Minibinder variants against a Mucor PLAT domain-containing protein

The target is a PLAT domain-containing protein from Mucor.

Target sequence: MPLNIPFQTYIQTMKSFWLYLLSTLVVSSQAFCIYNHTPDTAFFMRQMTMNTGGTYSSRFKNENFRPEEKDCCSYTNSDCNKSGGPGDIITIAFLGNYNGVDNDHWFTATLPAGGWLDLYGGGSTGEAVSVRGHEADGTLFSPEIQVDVKGILLT

Starting binder sequence: QLDGIKLEISKPPLKPSALRDAADSDFLRVIVTNESDRARDVTVRAVDPDDPSKVLGSIFRIKLDAGETKTVKFEVPKGAQYVVVVN

Computed backbone of the complex, before any changes:
């Protein structure tokens, strides 16, 4: 008999433990996140004043957000979300940098405070940066994007 | 169609992209021209023609000086039908 009781019990125990471990590791994110999926564009990014309790210096920002990076802020942090709820709409300003040159990818994008944005394209692709948004539960969210907002990162 | 705003829609050739780009999407360029004599602030979106409340992809806010042209790129689900709306 290729499987005996000790071995079969061990396999079932390991499967049950692994599934239990996975279920206990499923932690609902209490943050918004930005993902840089571009091949070669870094971003300066900063949260705008909508639904933030943060000051200019304390709001979510990343001055060198590189390809393949992820950056998050908890929506329970009042610097990142004033109400502490995941459904508030927040706004992030972006400036793309490709080949050491700031380019015309000045834009803002909205997202839910518990959701995320995916950035891709731009740079060597020859296309504008694309932005895809999701709510906290993974359903698609349509970001509102304002283009050509030069100087917005100073507010 | 909004008075004094011209839209031109094109589907650019599919370009090689970074990992996770374009695999589940189609792209289109929308060229927006303010033909009026005053600055305008417009919103442009792609919607499902069978359900105009369903927005496909991002919603663009565009500031256009008199006579100014800007181009925006929409990402829509691959094979989706769409209508571009400006207001």
């Amino acid at each position: 008999m290729p499987l005996n009781i000790p071995f079969q019990t061990y396999i079932q125990t390991m499967k049950s433990f692994w599934l239990y471990l996975l279920s206990t590791l499923v932690v609902s994110s209490q943050a918004f996140c930005i993902y840089n999926h571009t091949p070669d564009t870094a971003f300066f990014m900063r949260q705008m004043t909508m639904n933030t309790g943060g000051t200019y210096s304390s709001r979510f920002k990343n001055e060198n957000f590189r390809p393949e990076e992820k950056d998050c802020c908890s929506y329970t942090n009042s610097d990142c979300n004033k109400s502490g709820g995941p459904g508030d709409i927040i706004t992030i300003a972006f400036l793309g940098n490709y080949n050491g040159v700031d380019n015309d990818h000045w834009f803002t994008a909205t997202l839910p405070a518990g959701g995320w944005l995916d950035l891709y394209g731009g740079g060597s692709t020859g296309e504008a940066v694309s932005v895809r948004g999701h709510e906290a539960d993974g359903t698609l969210f349509s970001p509102e994007i304002q283009v050509d907002v030069k100087g917005i990162l100073l507010t | 169609q909004l008075d004094g705003i011209k839209l031109e829609i094109s589907k650019p050739p599919l370009k090689p992209s970074a990992l996770r780009d374009a695999a589940d999407s189609d792209f289109l360029r929308v060229i927006v021209t303010n033909e009026s004599d005053r600055a305008r602030d417009v919103t442009v979106r792609a919607v499902d023609p069978d359900d105009p409340s369903k927005v496909l992809g991002s919603i663009f806010r565009i500031k256009l000086d008199a006579g100014e042209t800007k181009t925006v790129k929409f990402e829509v689900p691959k094979g989706a039908q769409y209508v571009v709306v400006v207001n």

All structures and binding effects described here are predicted by computation, not measured.

The first variant makes the replacement A18D in a binder loop, where Ala18 has no steady target contact. It underperforms badly in silico and is dropped. No reliable binding pose emerges, and the contacts do not explain why.

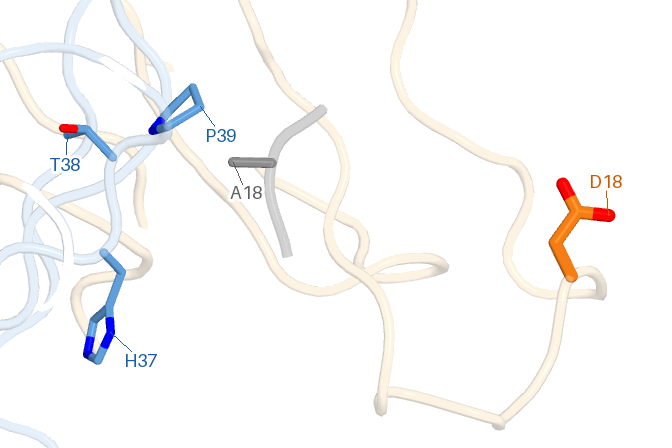
A18D overlaid on the earlier pose near target His37, Thr38 and Pro39, with the old side chain gray, the new one orange and target residues blue. In every panel, a dashed line is a polar contact in that particular model; only those that persist from model to model count as bonds in the text.

P13G replaces a loop proline that also lacks a steady contact. Predicted binding is greatly reduced, the placement becomes uncertain, and Pro13 stays. Proline restricts the backbone, so glycine may leave this loop too flexible.

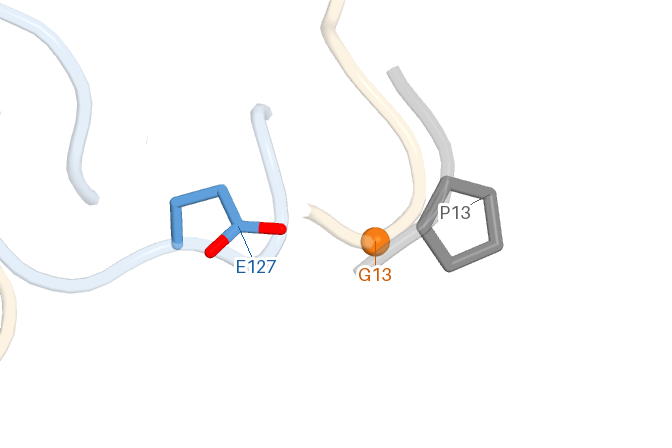
P13G overlaid on the earlier pose near target Glu127.

K70R changes a strand lysine that rests against the target's Asp148 and forms a salt bridge with it. The replacement is expected to hurt and is not kept. Arginine preserves the bridge but not the packing, and binder Phe60 loses contact with target Val147, suggesting that shape matters here as well as charge.

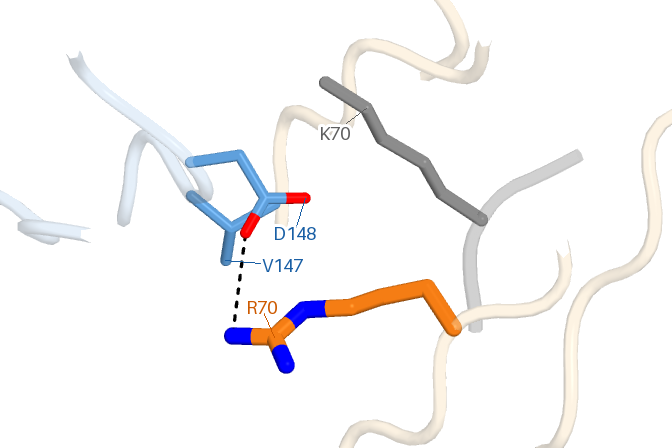
K70R beside target Val147 and Asp148.

The next variant pairs R20N with I59S. Arg20 only grazes target His37 and Tyr120, while Ile59 lies against target Ser142 and Glu144 and makes backbone hydrogen bonds to Pro143 and Ile145. The pair underperforms by a wide margin and is discarded. No dependable pose remains. Serine may support this strand pairing less well than isoleucine, though neither replacement is tested alone.

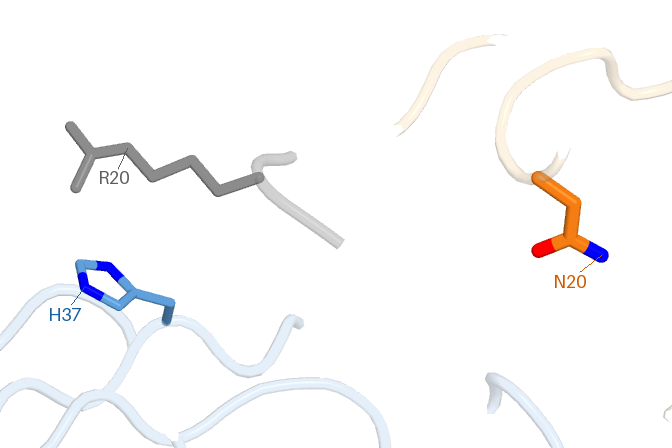
R20N overlaid on the earlier pose near target His37.

A18L and R29I together replace the noncontacting Ala18 and an arginine that forms a salt bridge with target Glu127. Predicted binding falls sharply, so both are dropped. The binder has no well-defined placement. Losing the charge pair is one plausible cause, but Leu18 could contribute.

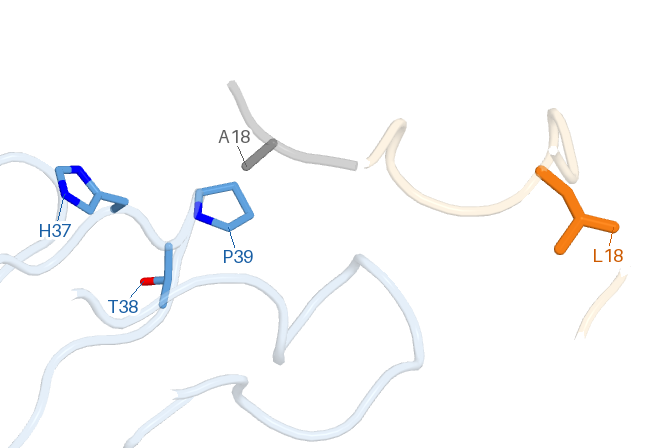
A18L overlaid on the earlier pose near target His37, Thr38 and Pro39.

K15L replaces a loop lysine lying against target Glu127. It is expected to hurt considerably and is rejected. The pose becomes unreliable, perhaps because leucine removes a positive charge beside an acidic residue.

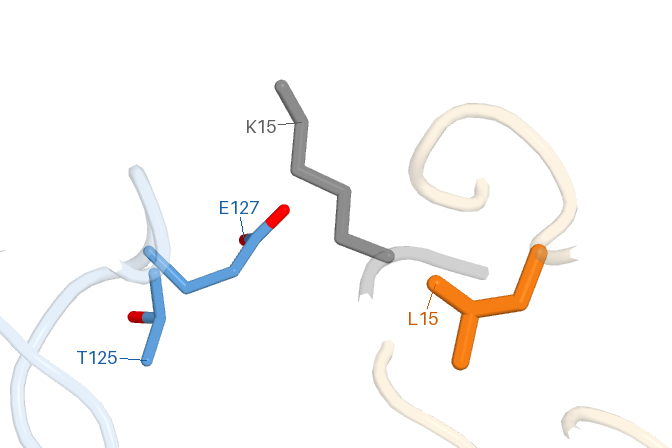
K15L overlaid on the earlier pose near target Thr125 and Glu127.

P12Y and R29F introduce aromatic rings in place of Pro12, which brushes target Glu127, and Arg29, its salt-bridge partner. This variant fares far worse in silico and is set aside. No convincing pose is found. As with R29I, the charge pair is removed, although the bulky tyrosine may also interfere.

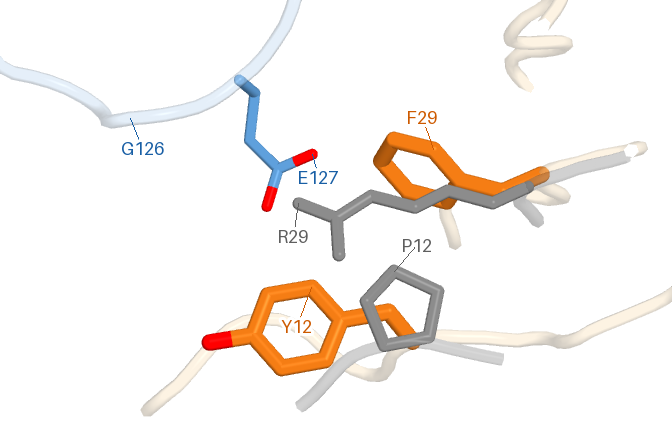
P12Y and R29F overlaid on the earlier pose near target Gly126 and Glu127.

I59Y comes with E75Y. Ile59 pairs with the target backbone at Pro143 and Ile145, and Glu75 forms a salt bridge with target Arg132. Predicted binding is much reduced, and neither replacement is retained. The placement is uncertain. Either ring might fit poorly, and the two effects cannot be separated.

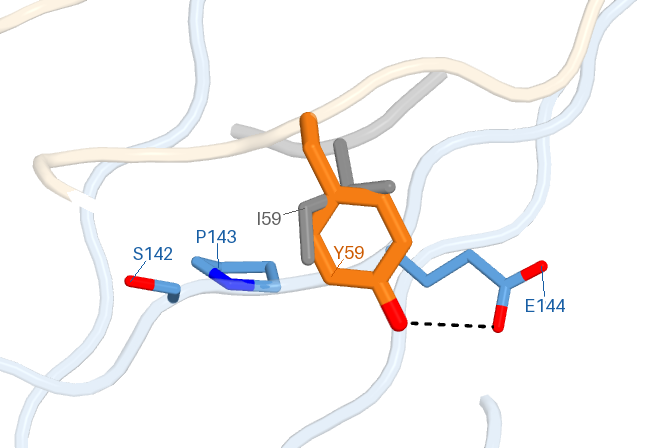
I59Y with target Ser142, Pro143 and Glu144.

F60M changes a strand residue nestled against target Ile145 and Val147. The variant strongly underperforms in silico, so Phe60 stays. It yields no trustworthy pose, suggesting that flexible methionine cannot stand in for a rigid ring on this hydrophobic patch.

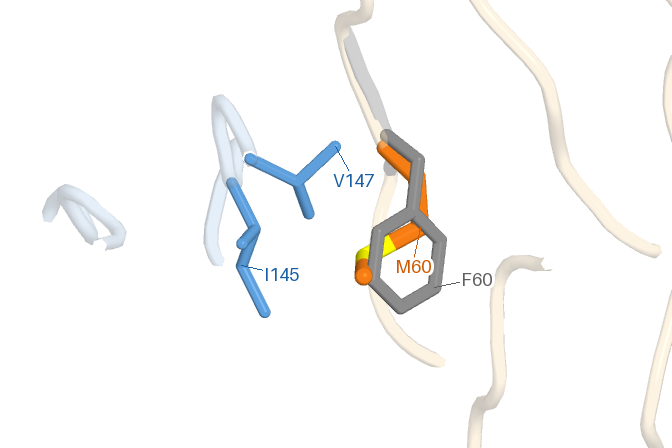
F60M overlaid on the earlier pose near target Ile145 and Val147.

P12A and S58A alter two loop positions. Pro12 lightly touches target Glu127, while Ser58 hydrogen-bonds to the backbone of target Val131 and contacts Ile145. Predicted binding is improved, and this becomes the best design so far. Ala12 has no steady contact, and binder Lys73 no longer rests on target Ala128. Ala58 gives up the hydrogen bond but sits against target Pro143 and Ile145. A methyl group may suit these nonpolar neighbors, though the gain belongs to the pair.

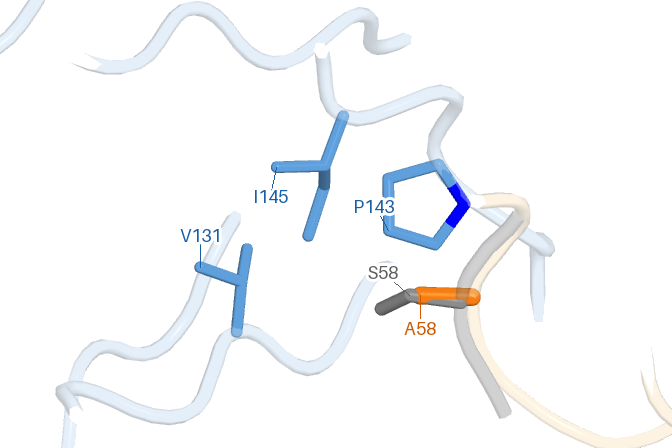
S58A among target Val131, Pro143 and Ile145.

On this new background, P13E replaces the proline that still makes no steady contact. It is expected to hurt greatly and is not adopted. Glu13 just reaches target Glu127. Like charges may repel, but since glycine also fares poorly, lost backbone rigidity is the explanation that fits both.

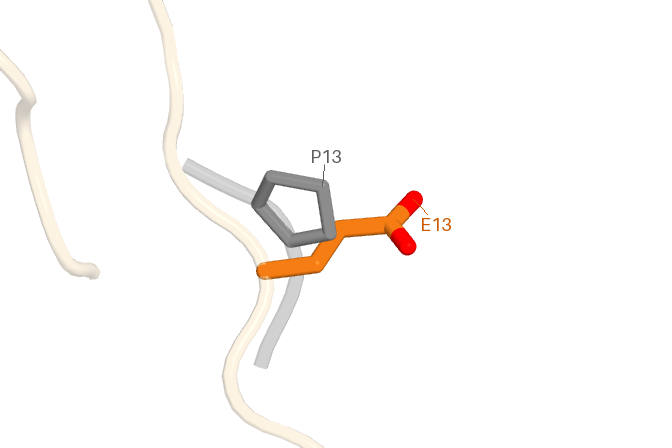
P13E with the earlier binder overlaid on the new pose and no target residue close enough to draw.

Another variant combines I62A and K73R. Ile62 leans on target Val147, and Lys73 now forms a salt bridge with target Glu127. It falls far behind the best design so far in silico and is dropped. Ala62 scarcely reaches target Gln146 and Val147. Arg73 lies against target Glu127 and Ser130 without the bridge, and binder Lys15 gains contact with target Thr125. Lost hydrophobic packing, a poorly fitting arginine or both could be responsible.

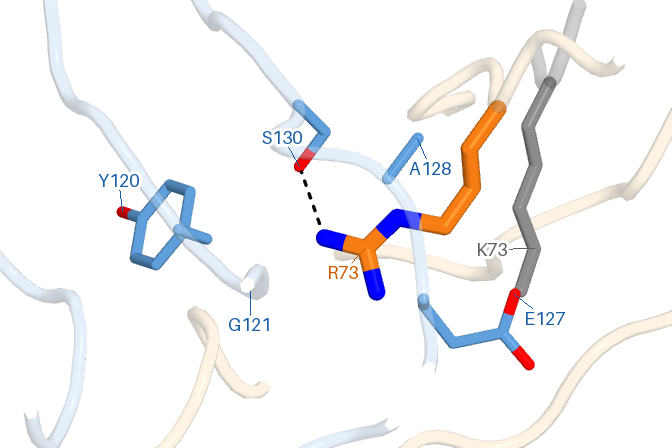
K73R near target Glu127, Ala128 and Ser130.

The binder's S17D is combined with R61E. Ser17 skims target Pro39. Arg61 lies along target Glu144 and Gln146, makes a salt bridge to Glu144, and pairs through its backbone with Ile145 and Val147. Predicted binding drops steeply, and the pair is rejected. No credible pose results. Reversing the charge beside target Glu144 is the likelier cause, but it is not isolated.

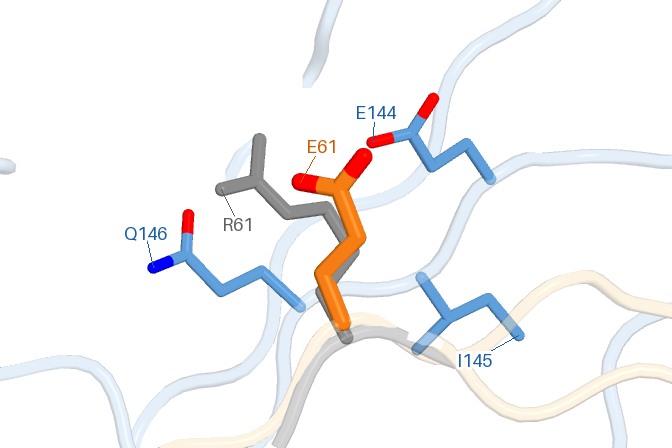
R61E overlaid on the earlier pose near target Glu144, Ile145 and Gln146.

K73V alone replaces the lysine bridging to target Glu127. It outperforms the best design so far in silico and takes its place. Val73 settles against target Ala128 and Ser130. Binder Ala12 also gains contact with target Glu127, and binder Leu14 with target Gly121 and Thr125. A compact side chain that favors strands probably lets the neighboring loop approach more closely, outweighing the lost bridge.

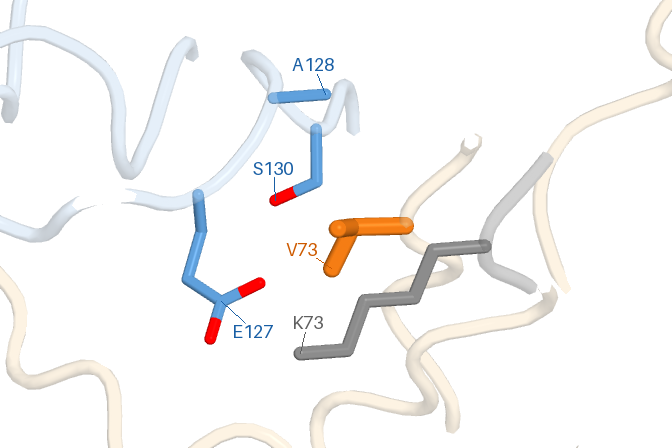
K73V beside target Glu127, Ala128 and Ser130.

A18D returns, this time with E75V. Ala18 has no steady contact, while Glu75 rests against target Arg132 and forms a salt bridge with it. The combination is expected to help and is carried forward. Asp18 makes no steady contact either, but Val75 lies against target Tyr120, Ser130 and Arg132, and binder Val55 gains contact with target Ser142. The broader packing suggests that valine drives the gain, though it is not tested alone. The contacts do not show why Asp18 is now tolerated.

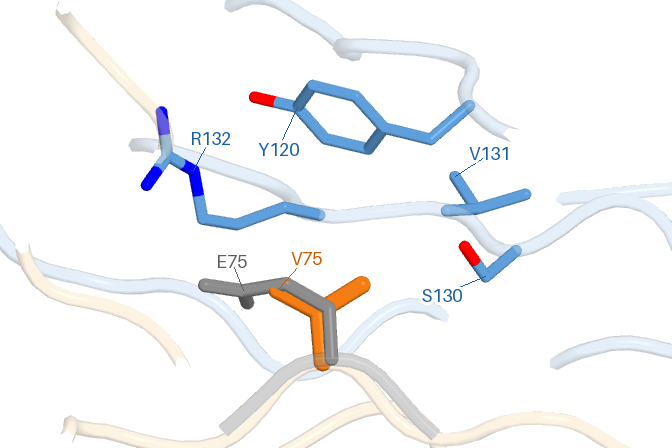
E75V among target Tyr120, Ser130, Val131 and Arg132.

A58W replaces the alanine resting on target Pro143 and Ile145. Predicted binding is greatly reduced, so Ala58 stays. Trp58 reaches target His105, Phe107 and Val129 and hydrogen-bonds to the Val129 backbone. However, the pose shifts, and binder Val55, Gly57 and Ile59 all lose their hold on target Ser142. The large ring apparently makes its new contacts by displacing the binder.

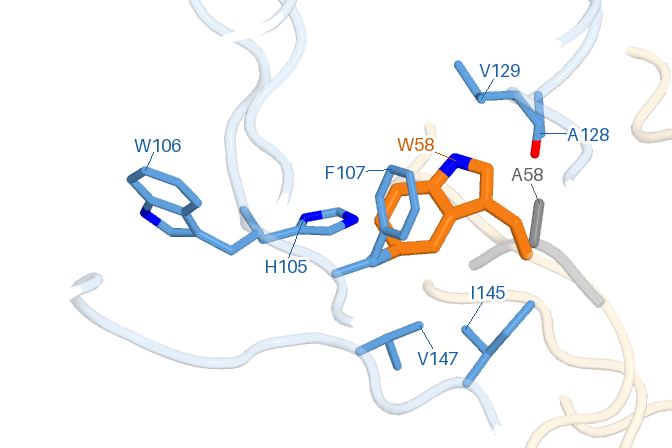
A58W, with the earlier binder overlaid on the new pose, near target His105, Phe107, Val129 and Ile145.

The best design overall carries P12A, A18D, S58A, K73V and E75V. It far outperforms the starting binder in silico, and its interface is predicted with confidence.

Final binder sequence: QLDGIKLEISKAPLKPSDLRDAADSDFLRVIVTNESDRARDVTVRAVDPDDPSKVLGAIFRIKLDAGETKTVVFVVPKGAQYVVVVN

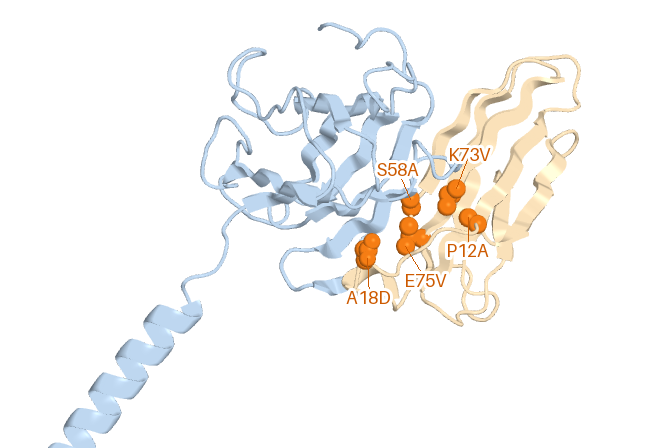
The final complex, with the target pale blue, the binder pale orange and the changed side chains as orange spheres.

The predictions favor a binder strand that pairs its backbone with target Pro143, Ile145 and Val147 through binder Ile59 and Arg61. Beside it, they favor a small residue at binder position 58, an aromatic ring at 60 against target Ile145, and a branched hydrophobic residue at 62 against target Val147. Compact valines at binder positions 73 and 75 suit the surface formed by target Tyr120, Ala128, Ser130 and Arg132.

The favored design also retains salt bridges from binder Arg29, Arg61, Lys70 and Asp24 to target Glu127, Glu144, Asp148 and Arg132, respectively, although Asp24 is never varied. The predictions argue against bulk at binder position 58, methionine at 60, arginine at 70, leucine at 15 and loss of Pro13. Less certainly, because those replacements come in pairs, they discourage changing Ile59, shortening Ile62 or removing the positive charges at 29 and 61.